The target is peptidase M4 from Sphingomonas.

Target sequence: MKPHILLPLLALSGALLPTAASAAPKPKLTMAQARAIALKRAPGAIKDAEYEHEGRGWRFSFDILQGKRIHEIGVDAMTGAIVEDKYEALDSKD

Starting antibody Fv, numbered sequentially along each chain: VH: QVQLVQSGAEVKKPGASVKVSCKASGYNFTRKAMHWVRQAPGQGLEYMGWIAPSSGGTNYAQKFQGRVTMTRDTSISTVYMEVRRLRSDDTAVYYCATSIGLHMVWGQGTLVTVSS VL: DIVMTQSPSSLSASVGDRVTITCRASQNVSNLLHWYQHEPGKAPKLLIYAADSLAGGVTSRFSGSGSGTDFTLTISTLQPEDFATYYCLQKYSTLLTFGGGTKVDIK

Folding the sequences together gives this model.
Amino acid sequence: MKPHILLPLLALSGALLPTAASAAPKPKLTMAQARAIALKRAPGAIKDAEYEHEGRGWRFSFDILQGKRIHEIGVDAMTGAIVEDKYEALDSKD
Amino acid sequence: QVQLVQSGAEVKKPGASVKVSCKASGYNFTRKAMHWVRQAPGQGLEYMGWIAPSSGGTNYAQKFQGRVTMTRDTSISTVYMEVRRLRSDDTAVYYCATSIGLHMVWGQGTLVTVSS
Amino acid sequence: DIVMTQSPSSLSASVGDRVTITCRASQNVSNLLHWYQHEPGKAPKLLIYAADSLAGGVTSRFSGSGSGTDFTLTISTLQPEDFATYYCLQKYSTLLTFGGGTKVDIK
Repeated sequence: MKPHILLPLLALSGALLPTAASAAPKPKLTMAQARAIALKRAPGAIKDAEYEHEGRGWRFSFDILQGKRIHEIGVDAMTGAIVEDKYEALDSKD
Repeated sequence: QVQLVQSGAEVKKPGASVKVSCKASGYNFTRKAMHWVRQAPGQGLEYMGWIAPSSGGTNYAQKFQGRVTMTRDTSISTVYMEVRRLRSDDTAVYYCATSIGLHMVWGQGTLVTVSS
Repeated sequence: DIVMTQSPSSLSASVGDRVTITCRASQNVSNLLHWYQHEPGKAPKLLIYAADSLAGGVTSRFSGSGSGTDFTLTISTLQPEDFATYYCLQKYSTLLTFGGGTKVDIK
């Protein structure tokens, strides 16, 4: 079994204590601050937001409607750096 | 395409634990948080918390802090949600869900019945 | 946790009625408020996302409005298939929260 880097893994045998879950860290940025950063980079209408972990860090992820495309902006939750900036089409028929 | 398939119904006694699995397919499992939501009979939807599969990091609603543990196995794209020290008011249908685009995709639900 | 207060908790209405359901957040959630329809035995169905945007495949009888703390879901002309429980969900916080739900029953 591969070890995970976050928590001690208690094994399969015996009366083992439950593995403590690693809490997600509290963001240093507020949602309002992260939202402002995302909208400056990609002006449009925010349609969804999530706090998530991907790659090397924790981020606020925004789906921003610009015309007929969703612009996905990730803002690092601790630094405010843009860590994702890509487009997805809604649907060419729309 | 995106599917969340949960483990089957369970009957438990008070004081026991239950562990529900949720196997994901059709998307990048490690990119999206997995949320857990339950509904007791005659009650509304109750948010329990989420796990980030890439890190194993969790965030639990205050009501469940200390009794719920979420884990994952990235090799089989599966998350697990365990409730300990079960009480009769933990009887509910438990759902996993994830955000895909602008929508939530939900598992089929797992009925957990806690009775003496 | 952000508390979402839904009103009313239940209502009785006839086919053809206009139905209005409100949701109030304990703090500003911007437009990150979503509305779900839930029938027993089925997965919740997204109706409205981002306060006022109609989800794909959802009839235009549903509409949403509001921003900040006060939000409204409207069913313009109630149909037999609309008898269900409706939930608001905020996605502003790192923890999601649902409103308590509004059960819409046939009169």

All structures and all shifts in binding described here are predictions, not measurements.

The first design combines heavy-chain S55D/G57S with light-chain A50V. In the starting antibody, its parent, heavy-chain S55 rests against target H53, heavy-chain G57 grazes target S22, A24 and W58, and light-chain A50 lies against target K47. The predicted effect is negative, and the parent stays. Heavy-chain S57 packs against target A24 and W58 and the other new residues keep their partners, but heavy-chain S54 loses its hydrogen bond to the target H53 backbone and light-chain L32 leaves target D48. These losses may outweigh the gains.

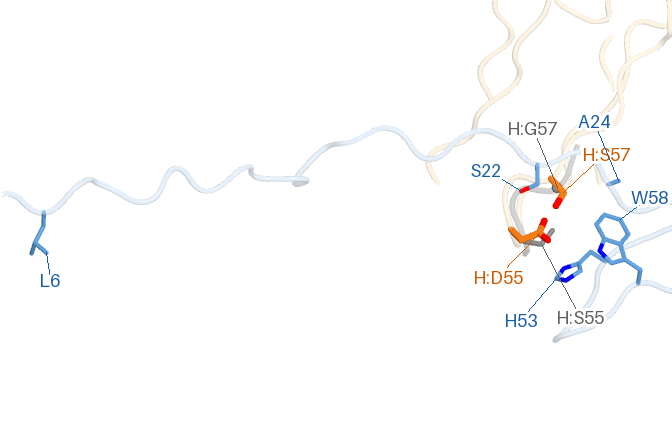
Heavy-chain S55D/G57S near target A24, H53 and W58, with old side chains gray, new ones orange and target residues blue. Only one of the repeated predictions is pictured each time, with dashes for its possible hydrogen bonds; the text counts only contacts that most of the models share.

Heavy-chain G101R comes next, with light-chain S30A. The glycine only brushes target D48 and D63, as the serine does target R35. The design ranks better and becomes the parent. The arginine lies against target S92 and hydrogen-bonds to its backbone, while heavy-chain L102 gains target D63. Heavy-chain S99 moves its hydrogen bond from target E50 to D48, and light-chain K91 loses its salt bridge to target E50. The arginine's reach plausibly helps, though its share cannot be separated from the alanine's.

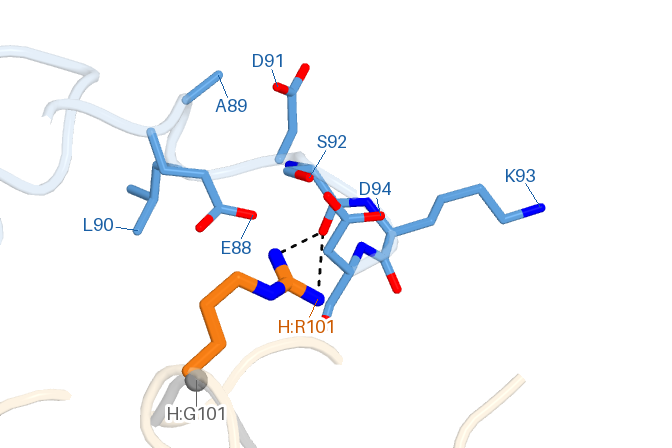
Heavy-chain G101R beside target residues E88 to D94.

Heavy-chain R101G is then joined to light-chain S53Y/T94Q. In the parent, the arginine holds target S92, the serine hydrogen-bonds to target K47, and the threonine sits against target P27 and Y51. This combination ranks worse and is dropped. Both light-chain replacements preserve their contacts, whereas the glycine gives up target S92, and heavy-chain S99 and L102 lose target D48 and D63, respectively. The cost probably lies in this heavy-chain loop.

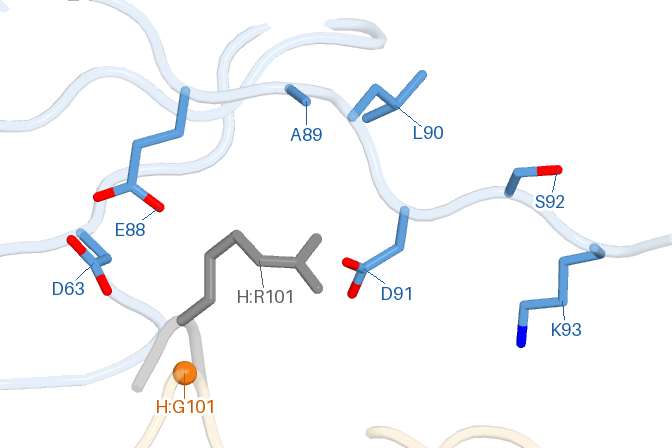
Heavy-chain R101G with target D63, E88 and S92.

Light-chain Y92F/T94N alters a tyrosine that touches target M31 and the threonine beside target P27 and Y51. Its predicted effect is negative, so neither change is kept. Phenylalanine still meets target M31, but asparagine retains only target Y51. Threonine's methyl group may suit this nonpolar patch better than an amide does, although the missing tyrosine hydroxyl could also matter.

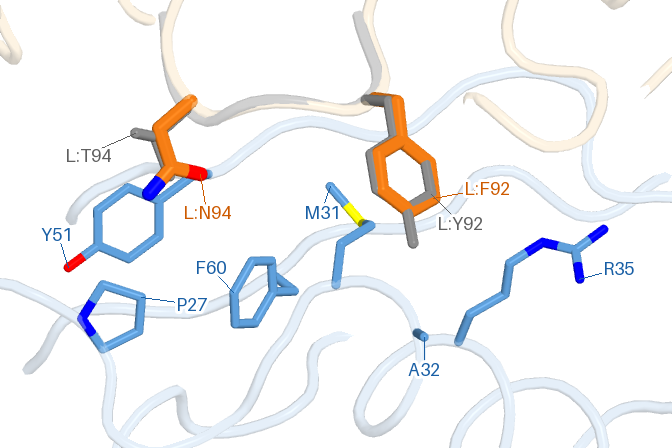
Light-chain Y92F/T94N near target P27, M31 and Y51.

Heavy-chain H103A and light-chain H34N replace two histidines, the first without lasting target contact and the second at the fringe of target K47 and D48. The predicted effect is positive, and both changes pass into the parent. Neither new residue steadily touches the target, yet light-chain K91 regains its salt bridge with target E50. Smaller side chains may act indirectly, leaving the neighboring loops room to settle.

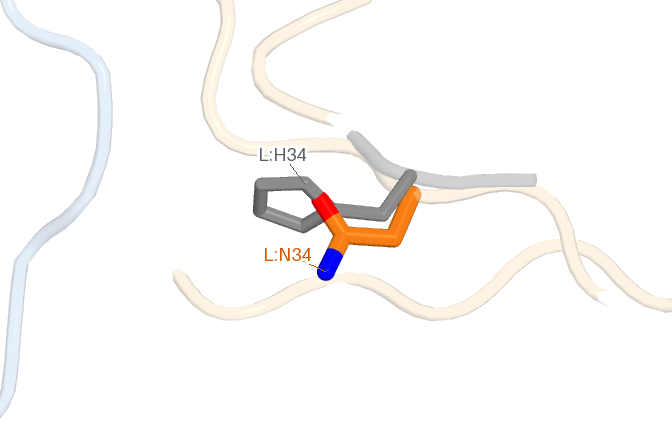
Light-chain H34N, with the old binder laid onto the new pose.

The next design carries heavy-chain G57D/R101A and light-chain Y49F. The glycine skims target S22, A24 and W58, the arginine now only grazes target E88 and S92, and the tyrosine leans on target K47. The ranking is essentially unchanged, and the parent stands. Aspartate packs along target S22 to A24 and W58, phenylalanine keeps target K47, and alanine finds no stable partner. Either the arginine contributes little in this pose or the added packing offsets its loss.

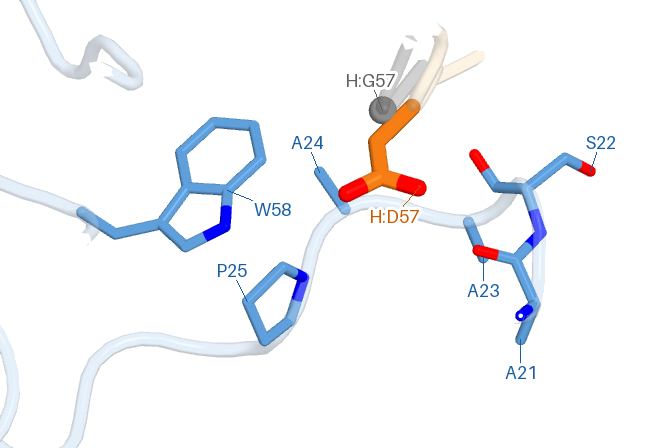
Heavy-chain G57D beside target S22, A23, A24 and W58.

Heavy-chain G57S/S99I/M104Q changes the same glycine, a serine hydrogen-bonded to target D48, and a methionine with no persistent target contact. It ranks better, and all three changes are carried forward. The pose shifts: heavy-chain S57 packs against target A24 and W58, the isoleucine just reaches target E50, and the glutamine stays out of contact. Heavy-chain R101 now lies against target K47 and D48, with a backbone hydrogen bond to the latter. This reseating may explain the gain, despite a lost salt bridge between heavy-chain R31 and target E84, but no single change can be credited.

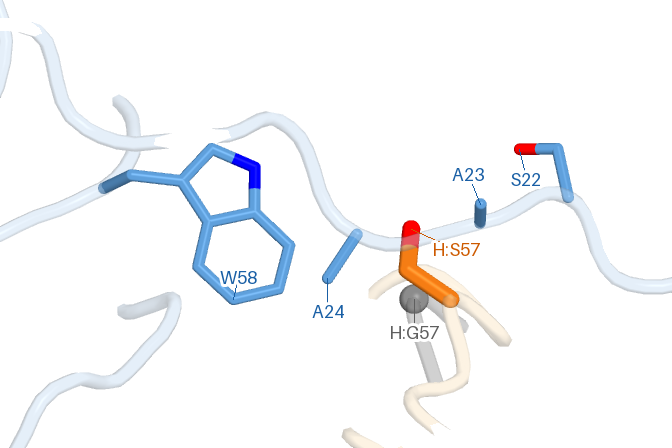
Heavy-chain G57S with target S22, A23, A24 and W58.

Heavy-chain T58Y is paired with light-chain D52Y. The threonine makes backbone-to-backbone hydrogen bonds with target S22 and A24, and the aspartate forms a salt bridge with target K47. The predicted effect is neutral, leaving the parent in place. Heavy-chain Y58 keeps the backbone bonds and adds packing along target A21 to A23, perhaps compensating for the salt bridge that light-chain Y52 cannot make.

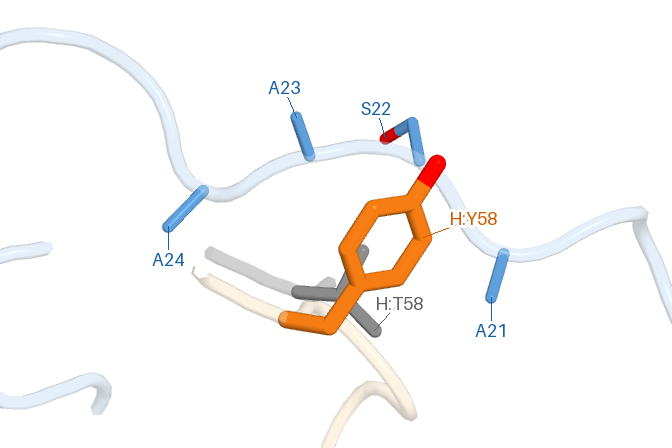
Heavy-chain T58Y alongside target A21 to A24.

Heavy-chain S55R and light-chain S53T replace serines that respectively rest on target H53 and hydrogen-bond to target K47. The design ranks about level with the parent and is not adopted. Each replacement reproduces the earlier contact, suggesting that these sites accept a larger side chain without profiting from it.

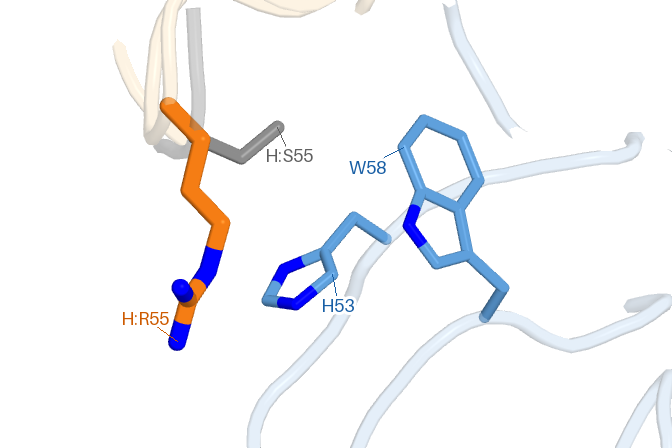
Heavy-chain S55R near target H53 and W58.

In the following design, heavy-chain A52G accompanies light-chain N34H. The alanine lightly touches target H53 and W58, while the asparagine has no regular target partner. The predicted effect is strongly negative, and the parent is retained. Glycine loses those contacts, heavy-chain S54 loses its hydrogen bond to target H53, and the histidine only brushes target D48. A more flexible heavy-chain loop, renewed crowding by the histidine, or both could be responsible.

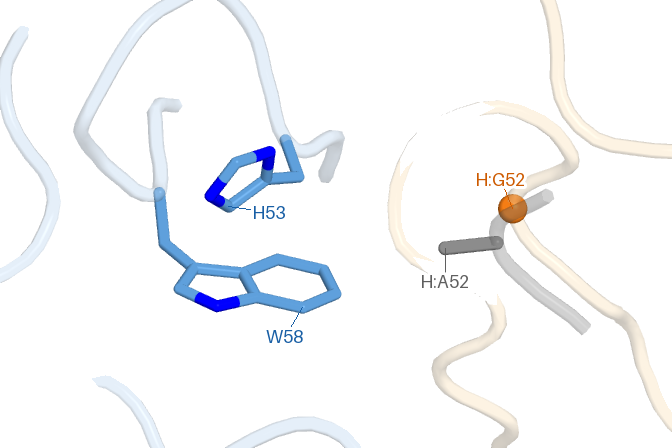
Heavy-chain A52G with target H53 and W58.

Heavy-chain R31W is combined with light-chain L32A/T94S. The arginine forms a salt bridge with target E54 while lying near the like charge of target K86. The leucine contacts target M31, D48 and A49, and the threonine target P27 and Y51. The design ranks far worse and is discarded. It cannot be placed reliably on the target, so its contacts are unknown, but removing a charge pair and nonpolar packing together is a plausible cause.

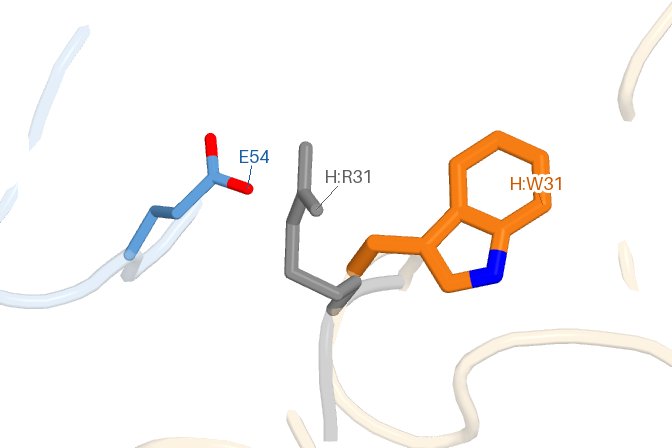
Heavy-chain R31W near target E54, with the variant laid onto the parent's pose.

Heavy-chain K32R/R101E changes a lysine at the edge of target E50 and E52, and an arginine that packs against target K47, D48 and I70 and forms salt bridges with target D63 and E88. The result ranks worse and is set aside. Heavy-chain R32 makes no lasting contact. The glutamate keeps the backbone hydrogen bond to target D48 but loses the salt bridges and brings its negative charge close to that aspartate, which probably disfavors it.

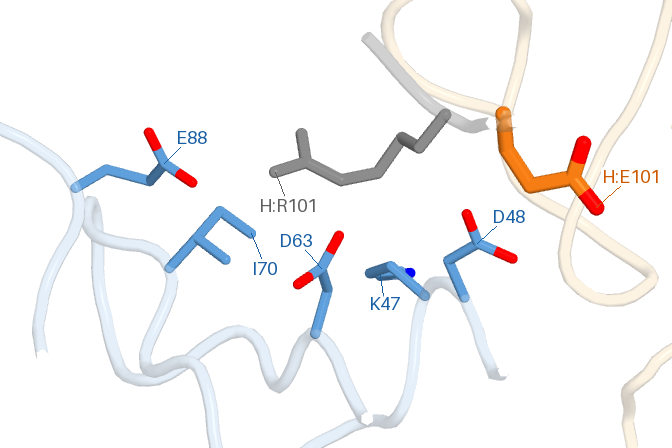
Heavy-chain R101E among target K47, D48, D63, I70 and E88.

Another design joins heavy-chain W50Y/T58V to light-chain K91W. The parent's tryptophan lies against target A24, Y51 and W58, its threonine pairs with the backbone of target S22 and A24, and its lysine forms salt bridges with target D48 and E50. The predicted effect is large and negative, and nothing is kept. No dependable pose emerges, so contacts cannot explain the result. Losing the lysine's charge and shrinking the heavy-chain aromatic ring are both reasonable suspects.

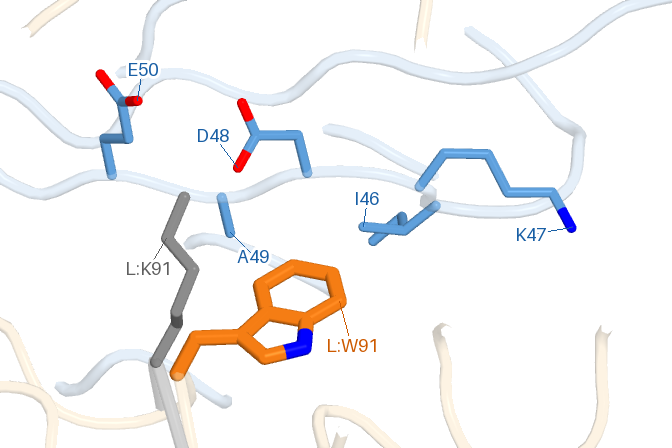
Light-chain K91W with target I46 to E50.

Heavy-chain S54N/S55N replaces two serines at target H53, the first hydrogen-bonded to it and the second resting against it. The ranking hardly moves, and the parent remains. Both asparagines pack against and hydrogen-bond to that histidine, and light-chain A30 gains target R35. The extra bonds may only repay the cost of taking water away from the amides.

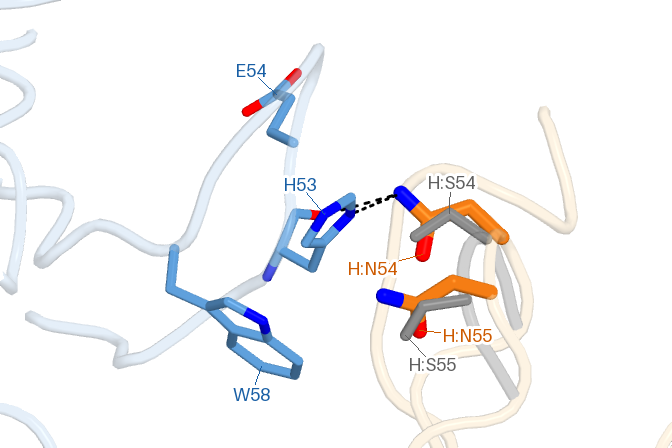
Heavy-chain S54N/S55N near target H53, E54 and W58.

Heavy-chain R31Y/S54G/S55T alters the same serines at target H53, along with the arginine paired with target E54. The predicted effect is about neutral, and the changes are not retained. Tyrosine merely skims target E52 and E54, glycine loses the hydrogen bond, and threonine stays against target H53. The lost polar contacts seem dispensable here, perhaps offset by relief of repulsion from target K86 and by light-chain A30 meeting target R35.

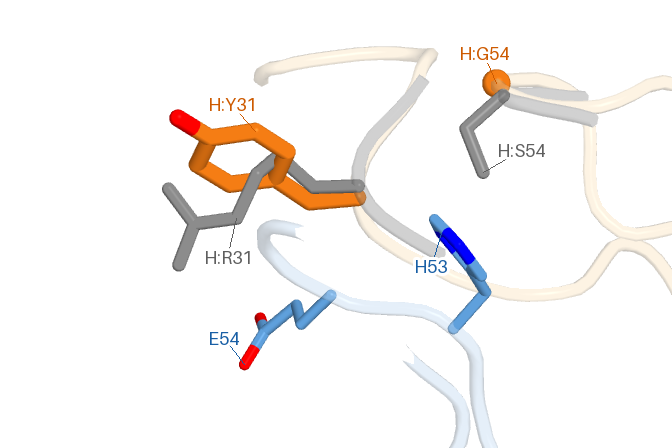
Heavy-chain R31Y/S54G beside target H53 and E54.

Heavy-chain R31K is tested with light-chain L32W, changing the arginine at target E54 and the leucine against target M31, D48 and A49. This design ranks far worse and is rejected. Lysine touches target E54 without a salt bridge. Tryptophan reaches target R35, I46 and F62 but leaves D48, and heavy-chain R101 loses its hold on target K47 and D48. The bulky ring may win its own contacts at the expense of the surrounding fit.

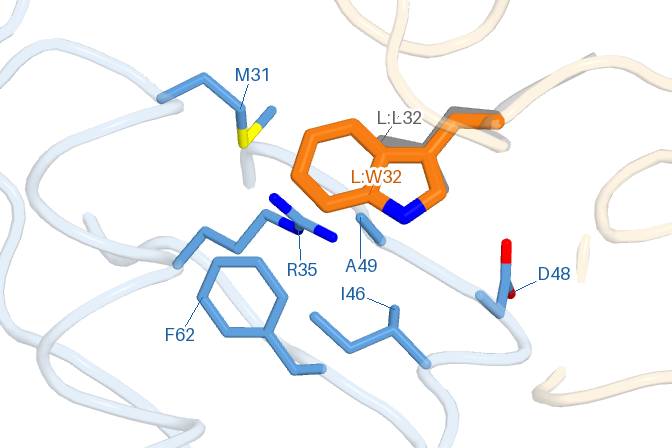
Light-chain L32W among target M31, R35, I46, D48, A49 and F62.

Heavy-chain R101G and light-chain N34H restore two starting residues. The arginine spans target K47, D48, D63, I70 and E88, whereas the asparagine has no steady contact. The predicted effect is strongly negative, so the parent holds. Both restored residues touch the target only faintly, although heavy-chain L102 picks up target D48. Loss of the arginine's salt bridges and packing is a likely cause, and the histidine may add to it.

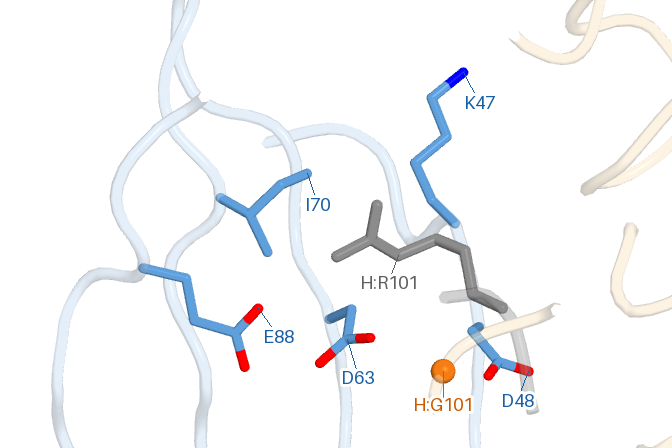
Heavy-chain R101G with target K47, D48, D63, I70 and E88.

The best design overall is the seventh, carrying heavy-chain G57S/S99I/G101R/H103A/M104Q and light-chain S30A/H34N. It ranks far better than the starting antibody, and its interface is predicted with confidence.

Final sequence: VH: QVQLVQSGAEVKKPGASVKVSCKASGYNFTRKAMHWVRQAPGQGLEYMGWIAPSSGSTNYAQKFQGRVTMTRDTSISTVYMEVRRLRSDDTAVYYCATIIRLAQVWGQGTLVTVSS VL: DIVMTQSPSSLSASVGDRVTITCRASQNVANLLNWYQHEPGKAPKLLIYAADSLAGGVTSRFSGSGSGTDFTLTISTLQPEDFATYYCLQKYSTLLTFGGGTKVDIK

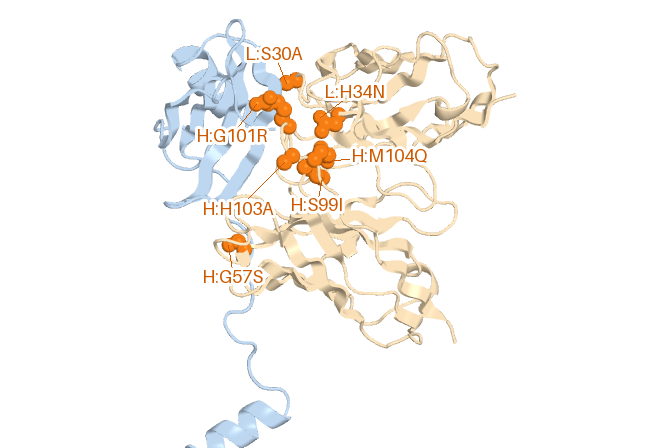
The final complex, with the target pale blue, the binder pale orange and side chains that differ from the start as orange spheres.

The predictions favor a binder that brings positive charge to the target's acidic surface, with heavy-chain R101 at target D63 and E88 and light-chain K91 at target D48 and E50. Nearby, light-chain Y49, A50, D52 and S53 surround target K47 with packing, a negative charge and a hydrogen bond. The favored nonpolar contacts are a large aromatic at heavy-chain 50 against target A24, Y51 and W58, a medium-sized leucine at light-chain 32 and tyrosine at light-chain 92 against target M31, and threonine at light-chain 94 against target P27 and Y51. Heavy-chain S57 adds packing, and heavy-chain 58 pairs with the target through its backbone. Heavy-chain 54 and 55 tolerate several side chains, while residues smaller than histidine appear preferable at heavy-chain 103 and light-chain 34.

The predictions argue against glycine or an acid at heavy-chain 101, glycine at heavy-chain 52, histidine at light-chain 34, a much smaller or larger residue at light-chain 32, an amide at light-chain 94, and loss of the charge at light-chain 91. Each of these came with other changes, so the individual assignments remain inferences. Added contacts alone often bring no predicted gain, and the better-ranked designs seem to be those that let the charged side chains settle while preserving the packing around them.